Nanobody against a SiaC family phosphoprotein domain: binding surface and mutants

The surface this nanobody covers on its target, a SiaC family regulatory phosphoprotein domain-containing protein from Bacteroidota, is built from helices and the loop that follows one of them. Its middle is greasy, lined with leucine, valine and isoleucine. Around that lie acidic side chains, a few small residues, and a loop whose exposed backbone can take part in hydrogen bonds. Everything below, structures and outcomes alike, was computed; nothing was measured in an assay.

Target sequence: MSKFLLLESKNSPRICFDPNNNDFEISGRSFPENAERFYEGALDWINNYTAESDSKIEVNFMLQYVSSSSVICVLQILKAFEDLKGRGGDVSIHWKHQSDDEDILATGEDLASLTNLDFEYSTF
Starting nanobody sequence: QVQLVESGGGLVQPGGSLRLSCAASGFIIEHYPLSWVRQAPGEGFEWVSSIFSTGDKADGDSAKGRFTTSRDDAKNTLYLQMSNLQPEDTGVYYCATHRQDRGRRRPASWGQGTQVTVSS

Structure prediction before any mutation:
Amino acid sequence: MSKFLLLESKNSPRICFDPNNNDFEISGRSFPENAERFYEGALDWINNYTAESDSKIEVNFMLQYVSSSSVICVLQILKAFEDLKGRGGDVSIHWKHQSDDEDILATGEDLASLTNLDFEYSTF
Amino acid sequence: QVQLVESGGGLVQPGGSLRLSCAASGFIIEHYPLSWVRQAPGEGFEWVSSIFSTGDKADGDSAKGRFTTSRDDAKNTLYLQMSNLQPEDTGVYYCATHRQDRGRRRPASWGQGTQVTVSS
């Protein structure tokens, strides 16, 4: 499986989906001018991915900032991973937040409430 | 004690409109995000739309441009306004959430559903 990689920029997060190294991460600051266009490739990758039955995917979110339009796209990403789980994948979410950032934690809790994915929380 | 009750479904002609309601009891919907989900006969569940605790909304592909999710906090009720309905929109519509208790995931809360049938 080819990996999906976008490097972090000033207003867009790093996105890495690399099944060969079990490295699934979205990190940085997310406020792109067009969030739907920015996240489109990541969504397409997930929708075409077939997980192996003995692999466990943990998707790590380490966001320092996320705009409202980005949160909507993150929910779409999580729905795509939920569909992958429904196709037999073992997918869970690790939502990381800075210890004094109650807004990022609350966003993660909202997203968890809208999905059937298991969330684990930690600080960084 | 947590209860979600969908209503407002029915038989409608193609191009028609319906407004679905989801009355919640046992919790205050203002503090929790909620989703509309549907199931066509013989199919799995399809995500329709969600509303965040902030009031922000996210739409699935089937809802874009045609459906509007809203919330009336005074009535503790979620709504789905559907327009330009087509036969492929036929199915049972549910409102749903997984409520979080700080660091613990609770089971999904689902209503019994309301039937929408789009047929001439």

Residues are numbered sequentially along each chain, not by an antibody scheme. In the starting model, the binder's CDR2 lay over the greasy helical patch, with Phe52 at its centre. CDR3 ran along the target's Ala112 to Leu117, and framework Lys64 formed a salt bridge with the target's Glu36. Each mutant was made from the incumbent, the best design so far, and a mutation was carried forward only if its mutant ranked better.

The first mutant carried Phe52 to Ile, which was predicted to underperform the incumbent in binding the target. Phe52, in CDR2, had touched the target's Val71, Leu75, Asp110, Leu111 and Leu114. No trustworthy pose emerged for the mutant. Isoleucine is also greasy but smaller and not aromatic, so it probably filled this broad patch less well.

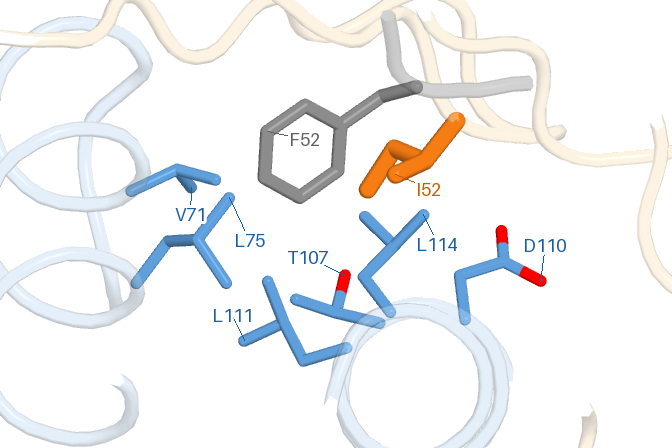
Phe52 to Ile, with the old side chain in gray, the new one in orange and target residues, including Val71, Leu75, Leu111 and Leu114, in blue. Throughout, dashed lines are the polar contacts of just the one model drawn; the text counts only contacts that most of the models share.

Next came Gln100 to Lys in CDR3, and against the incumbent this mutant was predicted to bind more weakly. Gln100 had rested against the target's Ala112. The lysine's position could not be modelled reliably, but a charged side chain probably gained little beside a small, nonpolar alanine.

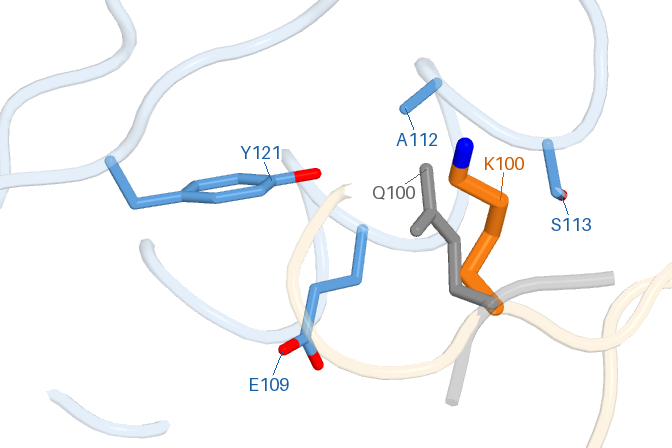
Gln100 to Lys, shown near the target's Glu109, Ala112, Ser113 and Tyr121.

With Ala58 to Leu, the binder appeared, by prediction, to hold the target less tightly. Ala58, in CDR2, had made only light contact with the target's Ile72 and Leu75. Leucine keeps the greasy character but is much larger, so crowding is the likelier problem, though the model gave no dependable placement to confirm it.

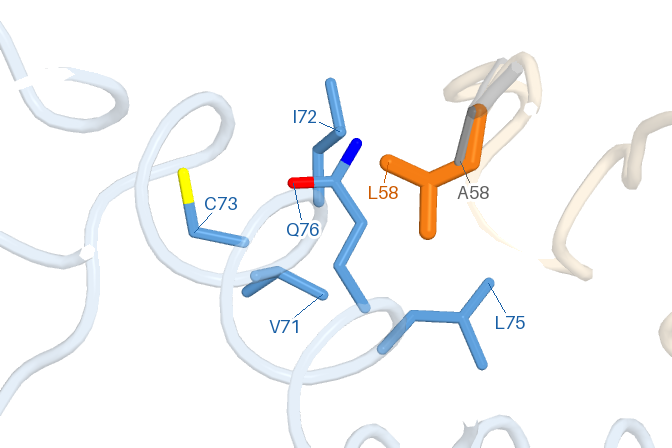
Ala58 to Leu, laid onto the earlier design's pose, with the target's Val71, Ile72, Leu75 and Gln76 among the residues drawn.

A note on Arg105 to Asn: it was computed to weaken affinity for the target. The CDR3 arginine's side chain had hydrogen-bonded to the backbone of the target's Thr115 and Leu117 while lying against Asn116. Asparagine is polar too, but shorter and uncharged, so it probably could not span the same stretch of loop. Its own contacts remained uncertain.

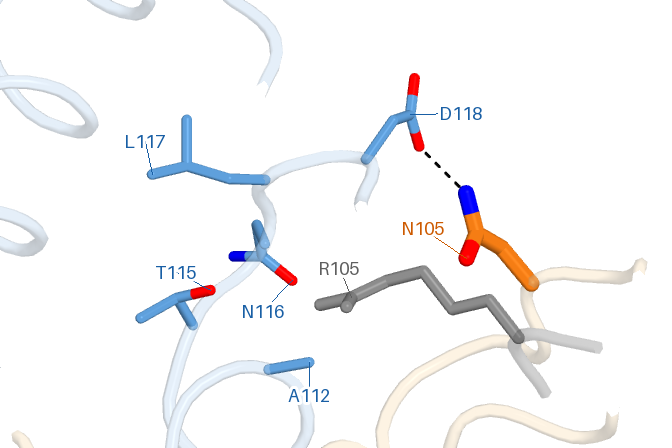
Arg105 to Asn, shown with the target's Ala112, Thr115, Asn116, Leu117 and Asp118.

Introduced into the binder, Ser50 to Pro gave a predicted affinity that was compromised. Ser50, in CDR2, had sat against the target's Leu114. Proline is nonpolar, which should suit a leucine, but it also stiffens the backbone, and that may have disturbed the loop. The predicted structure was too unsure to show which contacts survived.

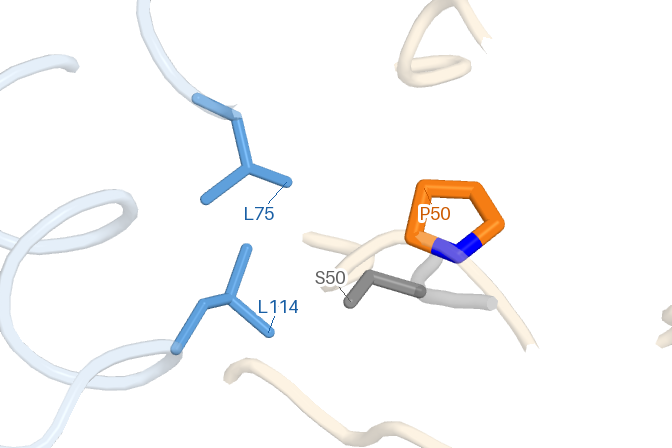
Ser50 to Pro, laid onto the earlier design's pose, near the target's Leu75 and Leu114.

With Arg99 to Trp adopted, the target was expected to be held more weakly. Arg99, in CDR3, had only brushed the target's Ser113, so the old contacts explain little. Tryptophan's bulk may have been hard to fit there, but its modelled position was not reliable.

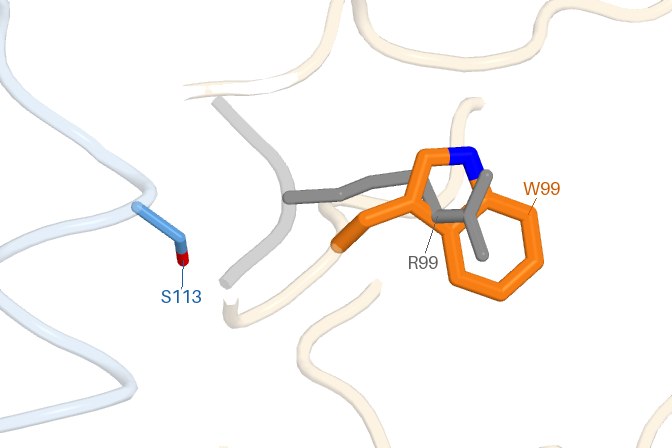
Arg99 to Trp, shown beside the target's Ser113.

The next mutant had His98 to Leu, and it was predicted to underperform the incumbent in binding the target. In CDR3, His98 had hydrogen-bonded to the target's Ser113 through its own backbone and lay against that serine. Leucine probably suited these polar surroundings poorly, although no firm pose was available to show what became of the contacts.

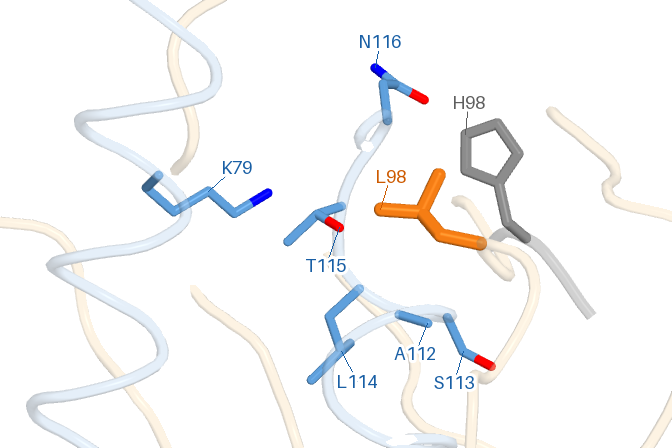
His98 to Leu, laid onto the earlier design's pose, with the target's Ser113, Thr115 and Asn116 among the residues drawn.

As for Leu34 to Val, set against the incumbent, the mutant was predicted to bind more weakly. Leu34, in CDR1, had just grazed the target's Leu114. Valine is slightly smaller and equally nonpolar. So slight a contact does not account for the result, and the mutant's pose was too uncertain to help.

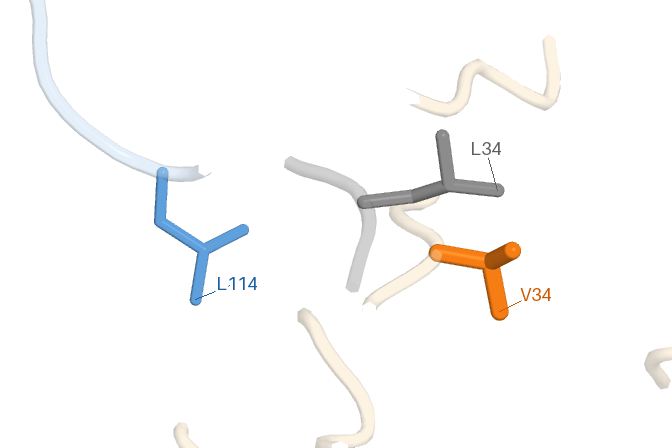
Leu34 to Val, shown near the target's Leu114.

With His98 to Thr, the binder appeared, in the prediction, to bind the target less tightly. This was the same CDR3 site, beside the target's Ser113. Threonine, unlike leucine, is polar, but it is short, so polarity alone was probably not enough here. Again the new side chain could not be placed with confidence.

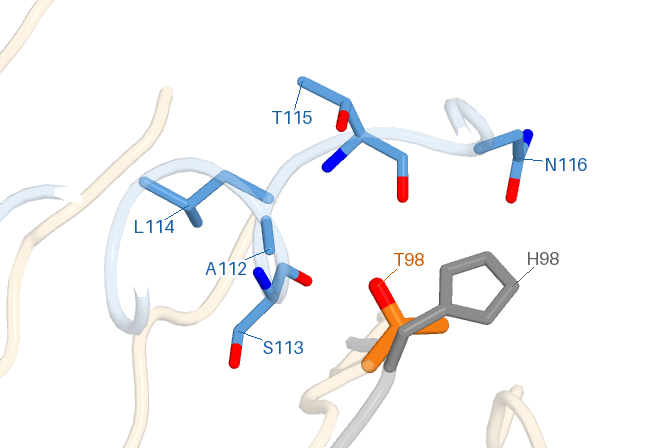
His98 to Thr, laid onto the earlier design's pose, with the target's Ala112, Ser113, Leu114, Thr115 and Asn116.

Asp56 to Glu was predicted to leave affinity for the target about as it was, and the incumbent stayed. Asp56, in CDR2, had hydrogen-bonded to the target's Ser68. Glutamate, with the same charge and a slightly longer chain, still touched Ser68 but showed no hydrogen bond in the model. That bond was perhaps worth little.

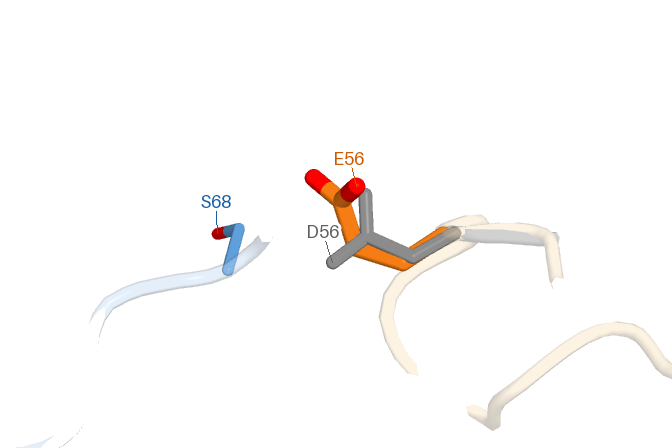
Asp56 to Glu, shown with the target's Ser68.

Introduced at the same position, Asp56 to Ile gave a predicted affinity that was improved, and the mutant became the incumbent. The hydrogen bond to the target's Ser68 was gone, but isoleucine touched Ser68, Val71 and Ile72. A greasy side chain probably suited this edge of the helical patch better than a charged one.

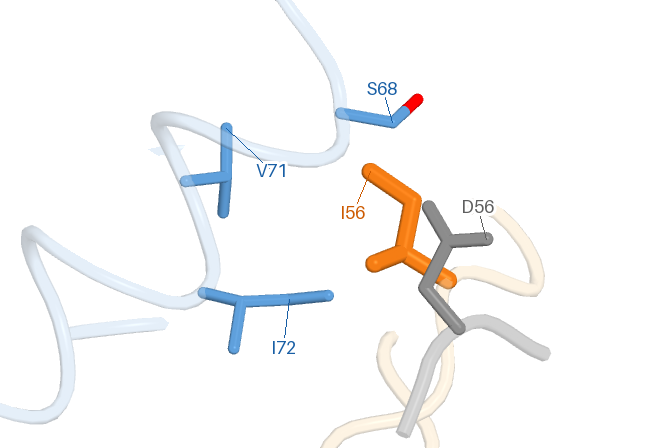
Asp56 to Ile, shown with the target's Ser68, Val71 and Ile72.

With His98 to Arg adopted, the target was expected to be held far more tightly, and this mutant became the incumbent. The backbone hydrogen bond to the target's Ser113 remained. The arginine side chain added hydrogen bonds to the backbone of Thr115 and to Asn116. Its length and polarity probably let it reach loop residues that histidine had not.

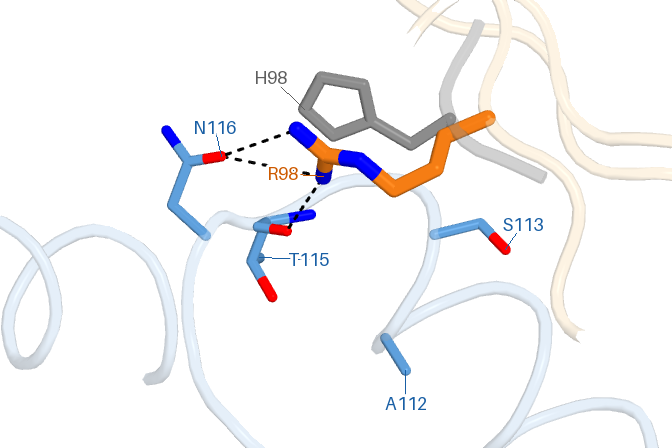
His98 to Arg, shown with the target's Ala112, Ser113, Thr115 and Asn116.

The next mutant carried Ser53 to Val, which was predicted to underperform the incumbent in binding the target by a wide margin. In CDR2, Ser53 had hydrogen-bonded to the target's Asp110 through both backbone and side chain. Valine's side chain cannot form hydrogen bonds, which probably left the acidic Asp110 poorly satisfied. No reliable pose was obtained.

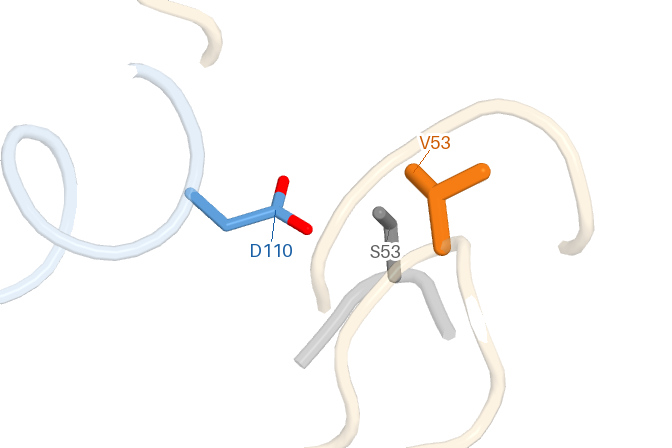
Ser53 to Val, shown with the target's Asp110.

Lys57 to Val came next, and against the incumbent the mutant was predicted to bind more tightly, so it took over as the incumbent. In CDR2, both the lysine and the valine made only slight contact with the target's Ile72. The contacts therefore do not explain the gain.

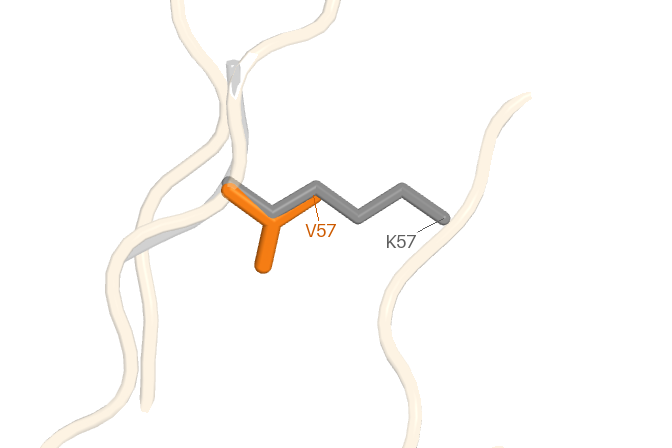
Lys57 to Val, with no target residue close enough to be drawn.

With Ser50 to Tyr, the binder appeared, by prediction, to bind the target far less tightly. Tyrosine touched the target's Leu75 as well as Leu114, and Gln100 and Ile56 also picked up contacts. However, the binder's Trp47 lost Leu75 and Lys79, and Lys64 lost its salt bridge with Glu36. The bulky ring probably pushed neighbouring contacts out of place.

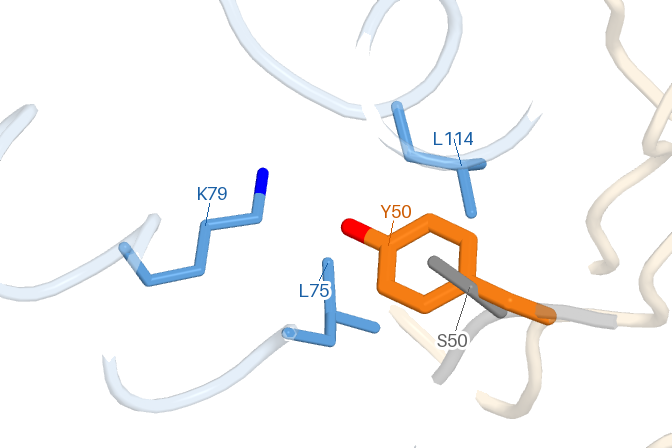
Ser50 to Tyr, shown with the target's Leu75, Lys79 and Leu114.

The best design overall was the last incumbent, which combined Asp56 to Ile, His98 to Arg and Lys57 to Val and was predicted to bind far better than the starting nanobody: QVQLVESGGGLVQPGGSLRLSCAASGFIIEHYPLSWVRQAPGEGFEWVSSIFSTGIVADGDSAKGRFTTSRDDAKNTLYLQMSNLQPEDTGVYYCATRRQDRGRRRPASWGQGTQVTVSS

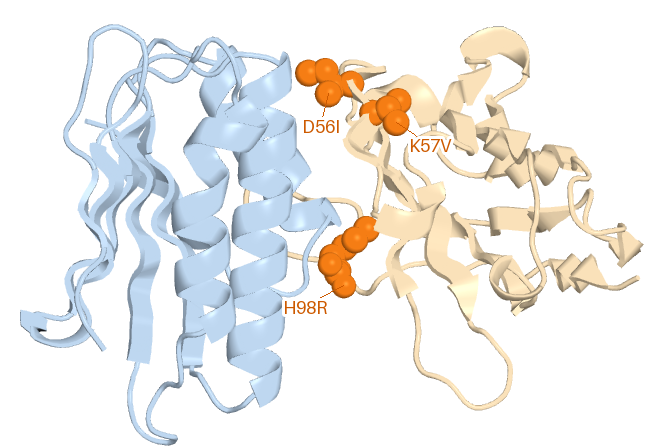
The whole final complex, with the target in pale blue, the binder in pale orange and the side chains that differ from the start as orange spheres.

For this target, the predictions favor a binder that covers the greasy helical patch and also grips the loop beside it. At position 52 they favor a broad aromatic side chain over isoleucine, and at 56 a greasy one over an acidic one. Positions 50 and 58 seem to want small residues: both replacements at 50 and the one at 58 ranked worse. Position 53 favors a serine facing the target's Asp110. Along the loop, long arginines at 98 and 105 are favored, where leucine and threonine at 98 and asparagine at 105 fell short. Lys64, opposite the target's Glu36, is worth keeping, though it was never mutated itself. Valine at 57 is also favored, for reasons the contacts leave open. What to avoid is bulk beneath CDR2, and the loss of polar groups facing Asp110 or the loop.